Student: The target is a type II toxin-antitoxin system toxin of the PemK/MazF family, from Actinomycetota: MNRGDVYSIILPQNAGHEISGKRFAVILQSDAFLPRSVVIIAPTSQSARPIVLRPQIEIGGDITRVVLDQVRAVSIDRLKDHIGTIEVHEQWAIDDAIRALFGLN

The starting design is an 80-residue minibinder: SEFELDPEFQEELLEIAEDILENSPGDLDEKLAEMINEGFRLLLRRLAAGKVSPEAAIVQMEKIIPFFEEILEKYEERNS

Co-folded model of the target and the binder:
Amino acid sequence: MNRGDVYSIILPQNAGHEISGKRFAVILQSDAFLPRSVVIIAPTSQSARPIVLRPQIEIGGDITRVVLDQVRAVSIDRLKDHIGTIEVHEQWAIDDAIRALFGLN
Amino acid sequence: SEFELDPEFQEELLEIAEDILENSPGDLDEKLAEMINEGFRLLLRRLAAGKVSPEAAIVQMEKIIPFFEEILEKYEERNS
Repeated sequence: MNRGDVYSIILPQNAGHEISGKRFAVILQSDAFLPRSVVIIAPTSQSARPIVLRPQIEIGGDITRVVLDQVRAVSIDRLKDHIGTIEVHEQWAIDDAIRALFGLN
Repeated sequence: SEFELDPEFQEELLEIAEDILENSPGDLDEKLAEMINEGFRLLLRRLAAGKVSPEAAIVQMEKIIPFFEEILEKYEERNS
């Protein structure tokens, strides 16, 4: 399990507008800290509005968006199937979006 | 140093941990994930309020994880 890996995941329901249920998730945690019992992920959504915090990626030939404004910690047990790994240019887009999230541009 | 979790922030994180350990369902891994998520939300509110610089916030975000891991480890030791 490495940063940029894509897993299928079941996210818990909560009271807010956060993504829940069956999704894909991109691992954001550095390889130096893996494996852990809890991992940091960003969920994906095909219906997410296209904003700077939601870079586009491709999973299994399908276009989707990494929802970086909903980064969260999850138990590793919520990660089910390994789907693949994002491309380097997709990783660069995610890095740029993380910088934007903290106002570092 | 602005890159450390200040005592007030640490106290708020401890209150989050105590509440989740007492009241939240789920196993210890689910509780830890919930603690980290609440800690991240609190940090982002502090950033938005101007209480921490963007540069310090990134570093502090990484420190929140081991802070809660240590609390949970000590909790397990007392209850084993």

How does it sit?

Tutor: Its second helix lies across the target's strands, with L32, A33, I36, N37 and F40 against target V38, I40 and R72 to V74. Its third helix covers target F102 and L104, and salt bridges reach target E18, R36 and R78. All structures and outcomes here are computed by a model, so they are plausible but untested.

Student: The first round swaps D29→M. Binder D29 hydrogen-bonds to target S37 and lies near the like-charged target D77. What happens?

Tutor: Computed binding goes down. Methionine rests against S37 without the hydrogen bond. Removing the repulsion apparently does not make up for putting a long, greasy side chain in a polar spot.

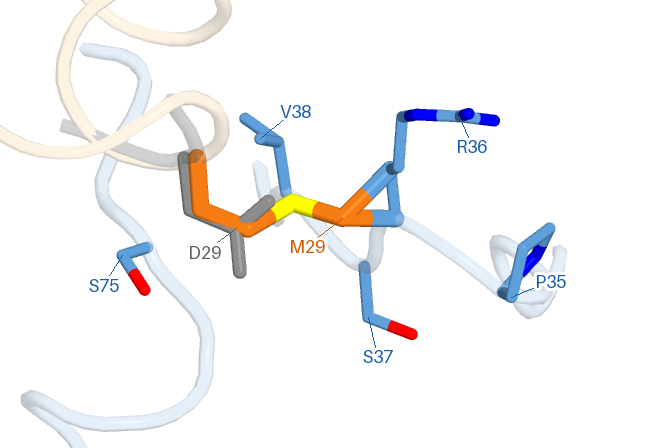
D29→M near target S37 and V38, with the old side chain gray, the new one orange and target residues blue. These views use one predicted model apiece and draw its polar contacts as dashes; the text follows the consensus of the predictions, so the two can differ.

Student: What about A33→L, on the same helix? The alanine nestles against target V38, A73 and V74.

Tutor: Computed binding goes down. Leucine meets the same residues, but the binder shifts, gaining contacts elsewhere while losing those from D29 to target S37 and E30 to target R78. There is probably too little room for it.

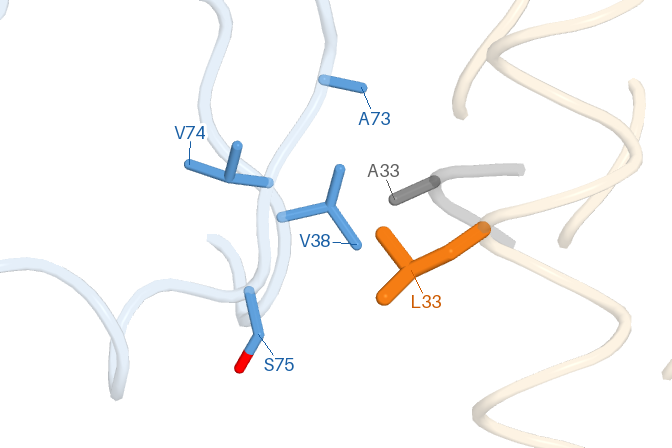
A33→L beside target V38, A73 and V74.

Student: On the third helix, I58 touches target F102 and L104. How does I58→M fare?

Tutor: Computed binding goes up, and this becomes the template. M58 lies against F102, which binder P54 now reaches too, although the D29 hydrogen bond and binder E55's contact with L104 drop away. A flexible, unbranched chain may fit the aromatic ring more easily.

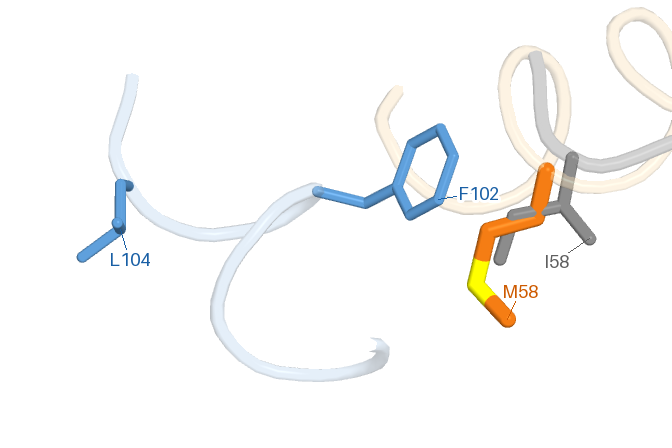
I58→M beside target F102 and L104.

Student: Next is F40→A. That binder phenylalanine leans on the target's I40.

Tutor: Computed binding goes down sharply, and the model cannot place the binder reliably. Losing the ring probably leaves a cavity in the interface or between the binder's helices.

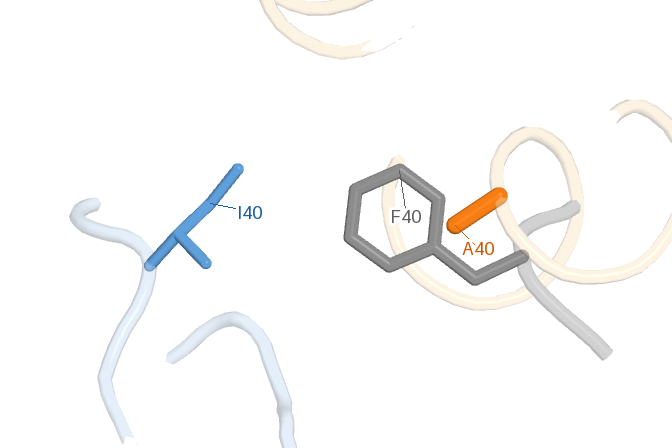
F40→A beside target I40.

Student: This round pairs A48→Q with I65→S. Binder A48 grazes target N105, and I65 sits against target I40.

Tutor: Computed binding goes down a long way. Q48 finds no lasting partner, and S65 only brushes target F33, L34 and P35. Lost hydrophobic cover over I40 is a plausible cause, but the swaps cannot be separated.

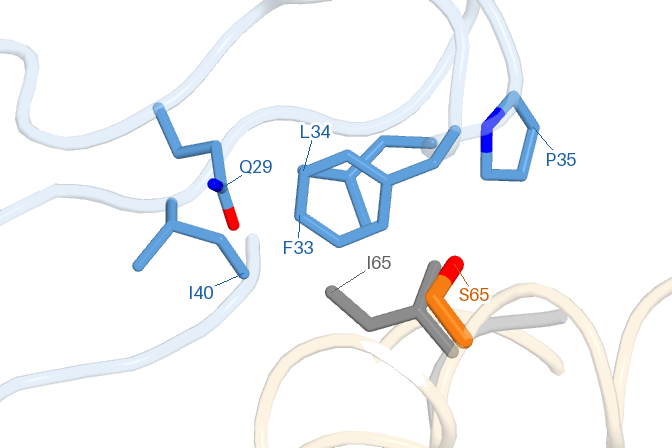
I65→S among target F33, L34, P35 and I40.

Student: Binder R41 forms a salt bridge with target E18. What does R41→E do?

Tutor: Computed binding holds about level, so the template stays. E41 has no steady partner, which suggests that the bridge contributes little, as is common for charges exposed to water.

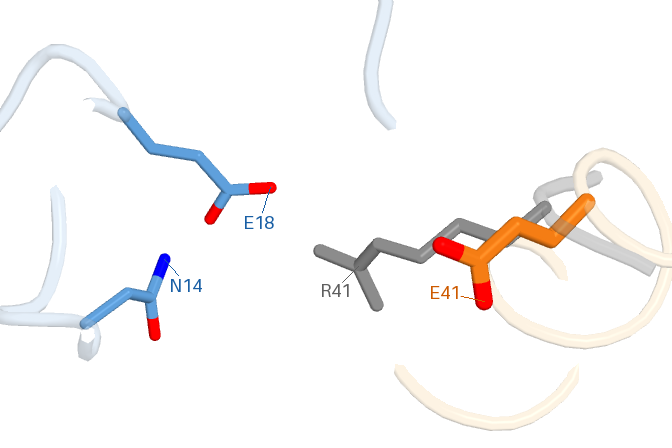
R41→E near target N14 and E18.

Student: And A57→E, where the alanine lies against target F102?

Tutor: Computed binding goes down steeply. Glutamate still touches F102, but it likely crowds the ring and brings a charge into a nonpolar patch, where shedding water is costly.

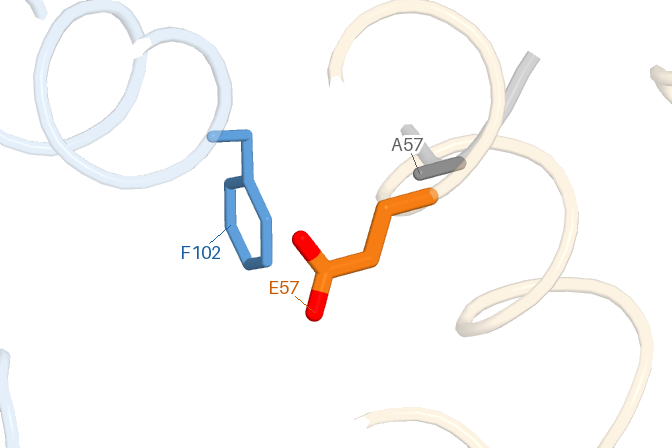
A57→E beside target F102.

Student: Binder L72 only skims target R36. How about L72→F?

Tutor: Here computed binding goes down. Phenylalanine makes no stable target contact, and binder P54 loses touch with target F102. The contacts do not clearly explain the drop.

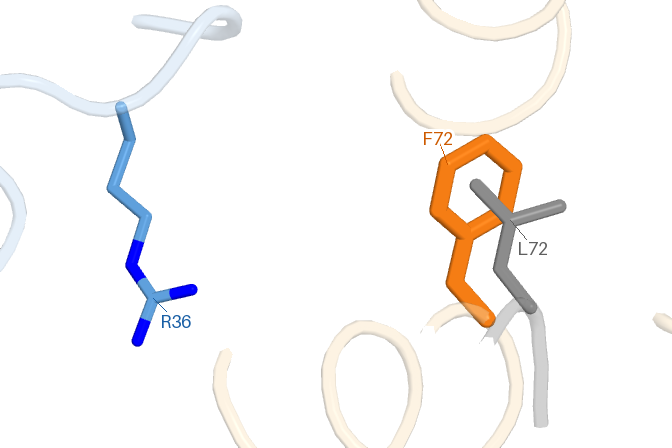
L72→F near target R36.

Student: Its neighbour E73 has a salt bridge to R36 in this template. What follows from E73→W?

Tutor: Computed binding is essentially unchanged, and the swap is not kept. Tryptophan finds nothing to hold, so this bridge also looks dispensable.

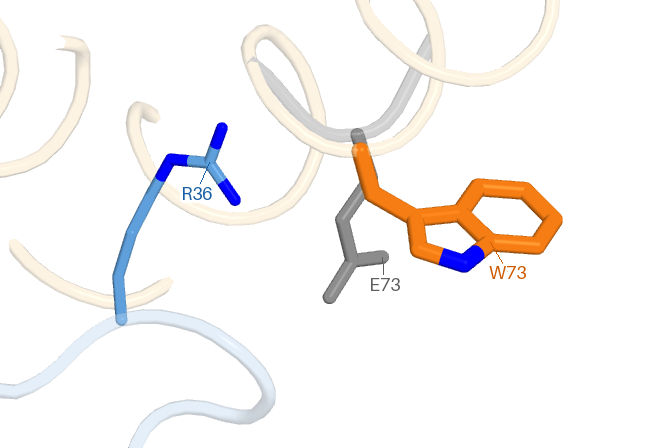
E73→W near target R36.

Student: Now D29→N comes with A33→M. In the template, D29 touches target R36 near D77, and A33 meets target A73 and V74.

Tutor: Computed binding goes down heavily, leaving no trustworthy pose. Crowding at 33 would fit the leucine result, but the asparagine may share the blame.

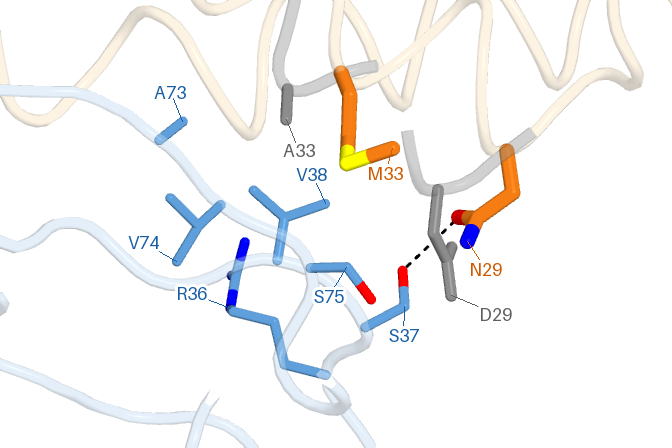
D29→N and A33→M near target S37, V38, A73 and V74.

Student: Another pair is F40→H with P54→G. F40 contacts target I40, and P54 contacts target F102.

Tutor: Computed binding goes up, and both swaps enter the template. H40 only grazes I40, and G54 is barely within reach of target F102 and L104, so the contacts do not account for the gain. Histidine keeps a ring that alanine lacked, and glycine may let the third helix settle, but neither can be credited alone.

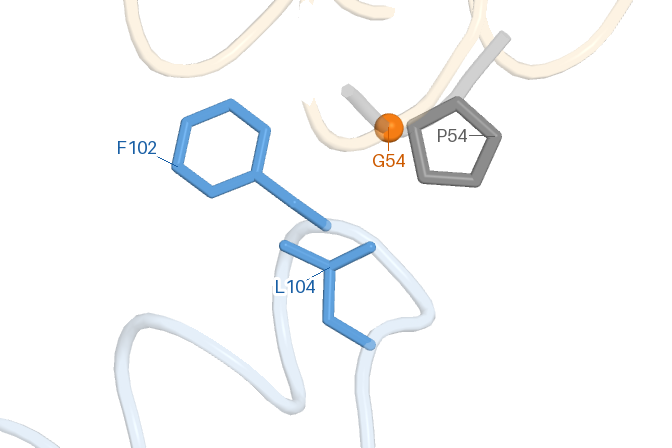
P54→G near target F102 and L104.

Student: Binder E30 forms a salt bridge with target R78. What does E30→D give?

Tutor: Computed binding goes down. Aspartate keeps the charge but hardly touches target S75 and R78. Being one carbon shorter, it probably cannot reach well enough to hold the bridge.

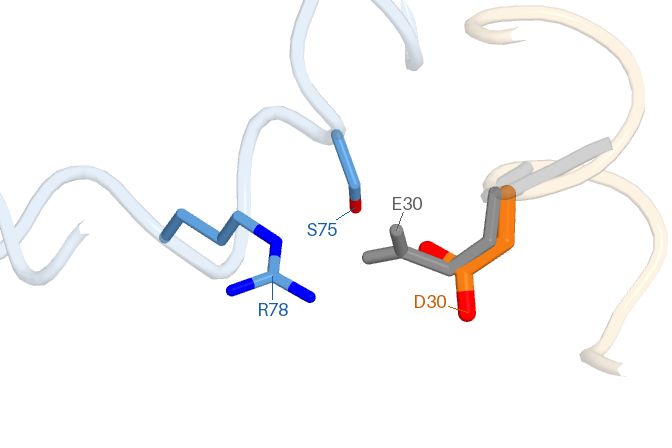
E30→D near target S75 and R78.

Student: And the reverse next door, D29→E? D29 is again hydrogen-bonded to target S37, close to D77.

Tutor: Computed binding goes down by a wide margin. Glutamate touches S37 without the hydrogen bond and still has D77 nearby. As with methionine, extra length seems to fit poorly, and here the repulsion remains too.

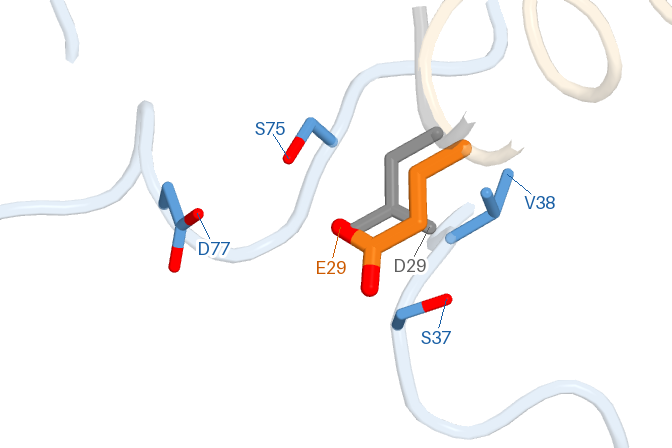
D29→E near target S37 and D77.

Student: What of E55→Q, where the glutamate rests on target L104?

Tutor: Computed binding stays about the same, and so does the template. Glutamine rests on L104 too, suggesting that the contact does not depend on charge.

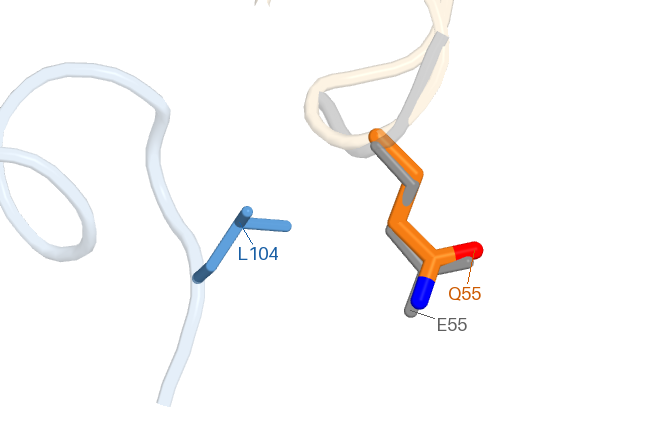
E55→Q beside target L104.

Student: Binder M61 lies against target F102. How does M61→F turn out?

Tutor: Computed binding goes up, making this the template. F61 keeps the same partner, and its broad, rigid ring probably fits against F102 more snugly.

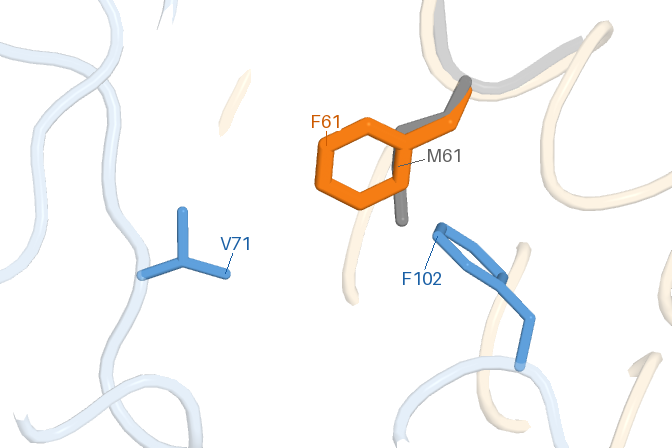
M61→F near target V71 and F102.

Student: Then comes A57→N with M58→F. Both old residues touch target F102, and M58 now also reaches L104.

Tutor: Computed binding goes down markedly. Both still touch F102, F58 trades L104 for target I98, and binder H40 meets target V71. A larger polar residue at 57 echoes the glutamate result, though the ring at 58 could also crowd the patch.

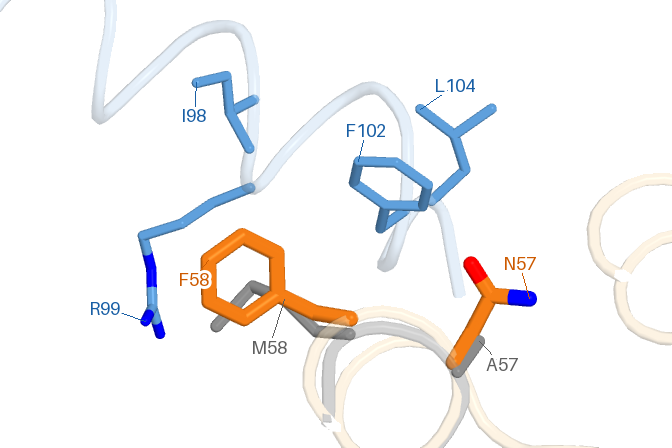
A57→N and M58→F near target I98, F102 and L104.

Student: On the second helix, L44 also touches target F102. What happens with L44→A?

Tutor: Computed binding goes down drastically, and no dependable pose emerges. Leucine likely forms a wall of the pocket around F102, which alanine is too small to supply.

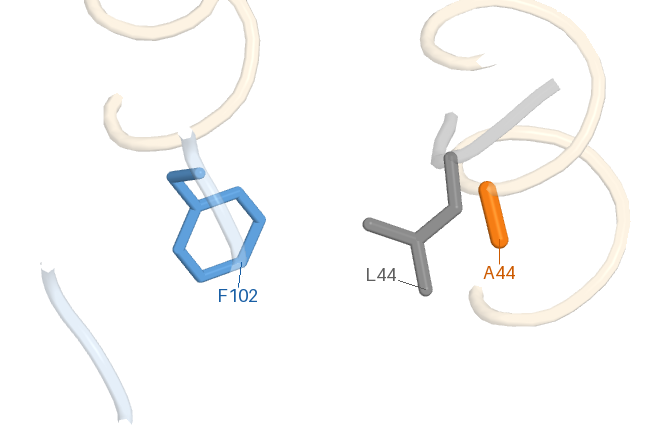
L44→A near target F102.

Student: And L32→D, where the leucine covers target V38?

Tutor: Again computed binding goes down severely, with the binder's placement left uncertain. Aspartate presumably replaces a hydrophobic contact with a charge that valine cannot satisfy.

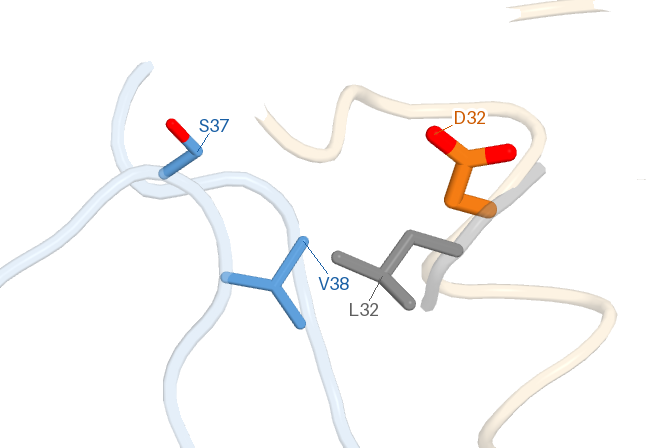
L32→D near target S37 and V38.

Student: Which design is best overall?

Tutor: The template carrying I58→M, F40→H, P54→G and M61→F. Its computed binding is far above the starting design's, and its interface is confidently predicted: SEFELDPEFQEELLEIAEDILENSPGDLDEKLAEMINEGHRLLLRRLAAGKVSGEAAMVQFEKIIPFFEEILEKYEERNS

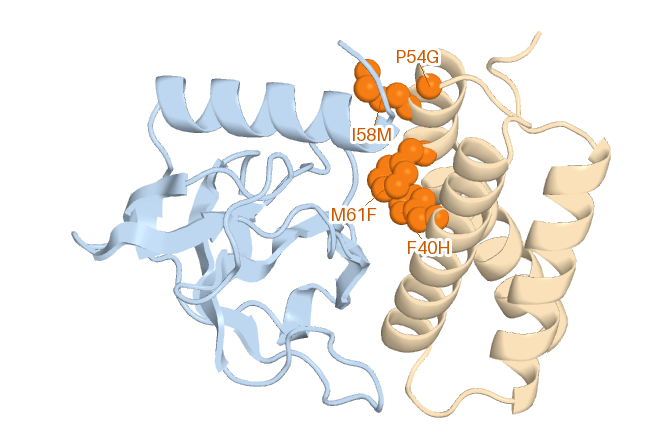
The final complex, with the target pale blue, the binder pale orange and the side chains changed from the start as orange spheres.

Student: So what does this target want from a binder?

Tutor: The predictions favor a close, nonpolar pocket around target F102, with leucine at binder 44, a small alanine at 57, methionine at 58 and phenylalanine at 61. Over the target's strands, they favor leucine at 32 against V38 and alanine at 33. Position 40 seems to need a ring or similar bulk. Isoleucine at 65 is worth keeping and glycine at 54 is compatible, though both judgments rest on paired swaps.

Among polar positions, the predictions favor a short aspartate at 29 beside target S37 and a longer glutamate at 30 to reach target R78, while the charges at 41, 55 and 73 appear to matter little. They argue against enlarging the tightly placed alanines, trimming the large side chains at 40 and 44, or putting charge against target V38 or F102.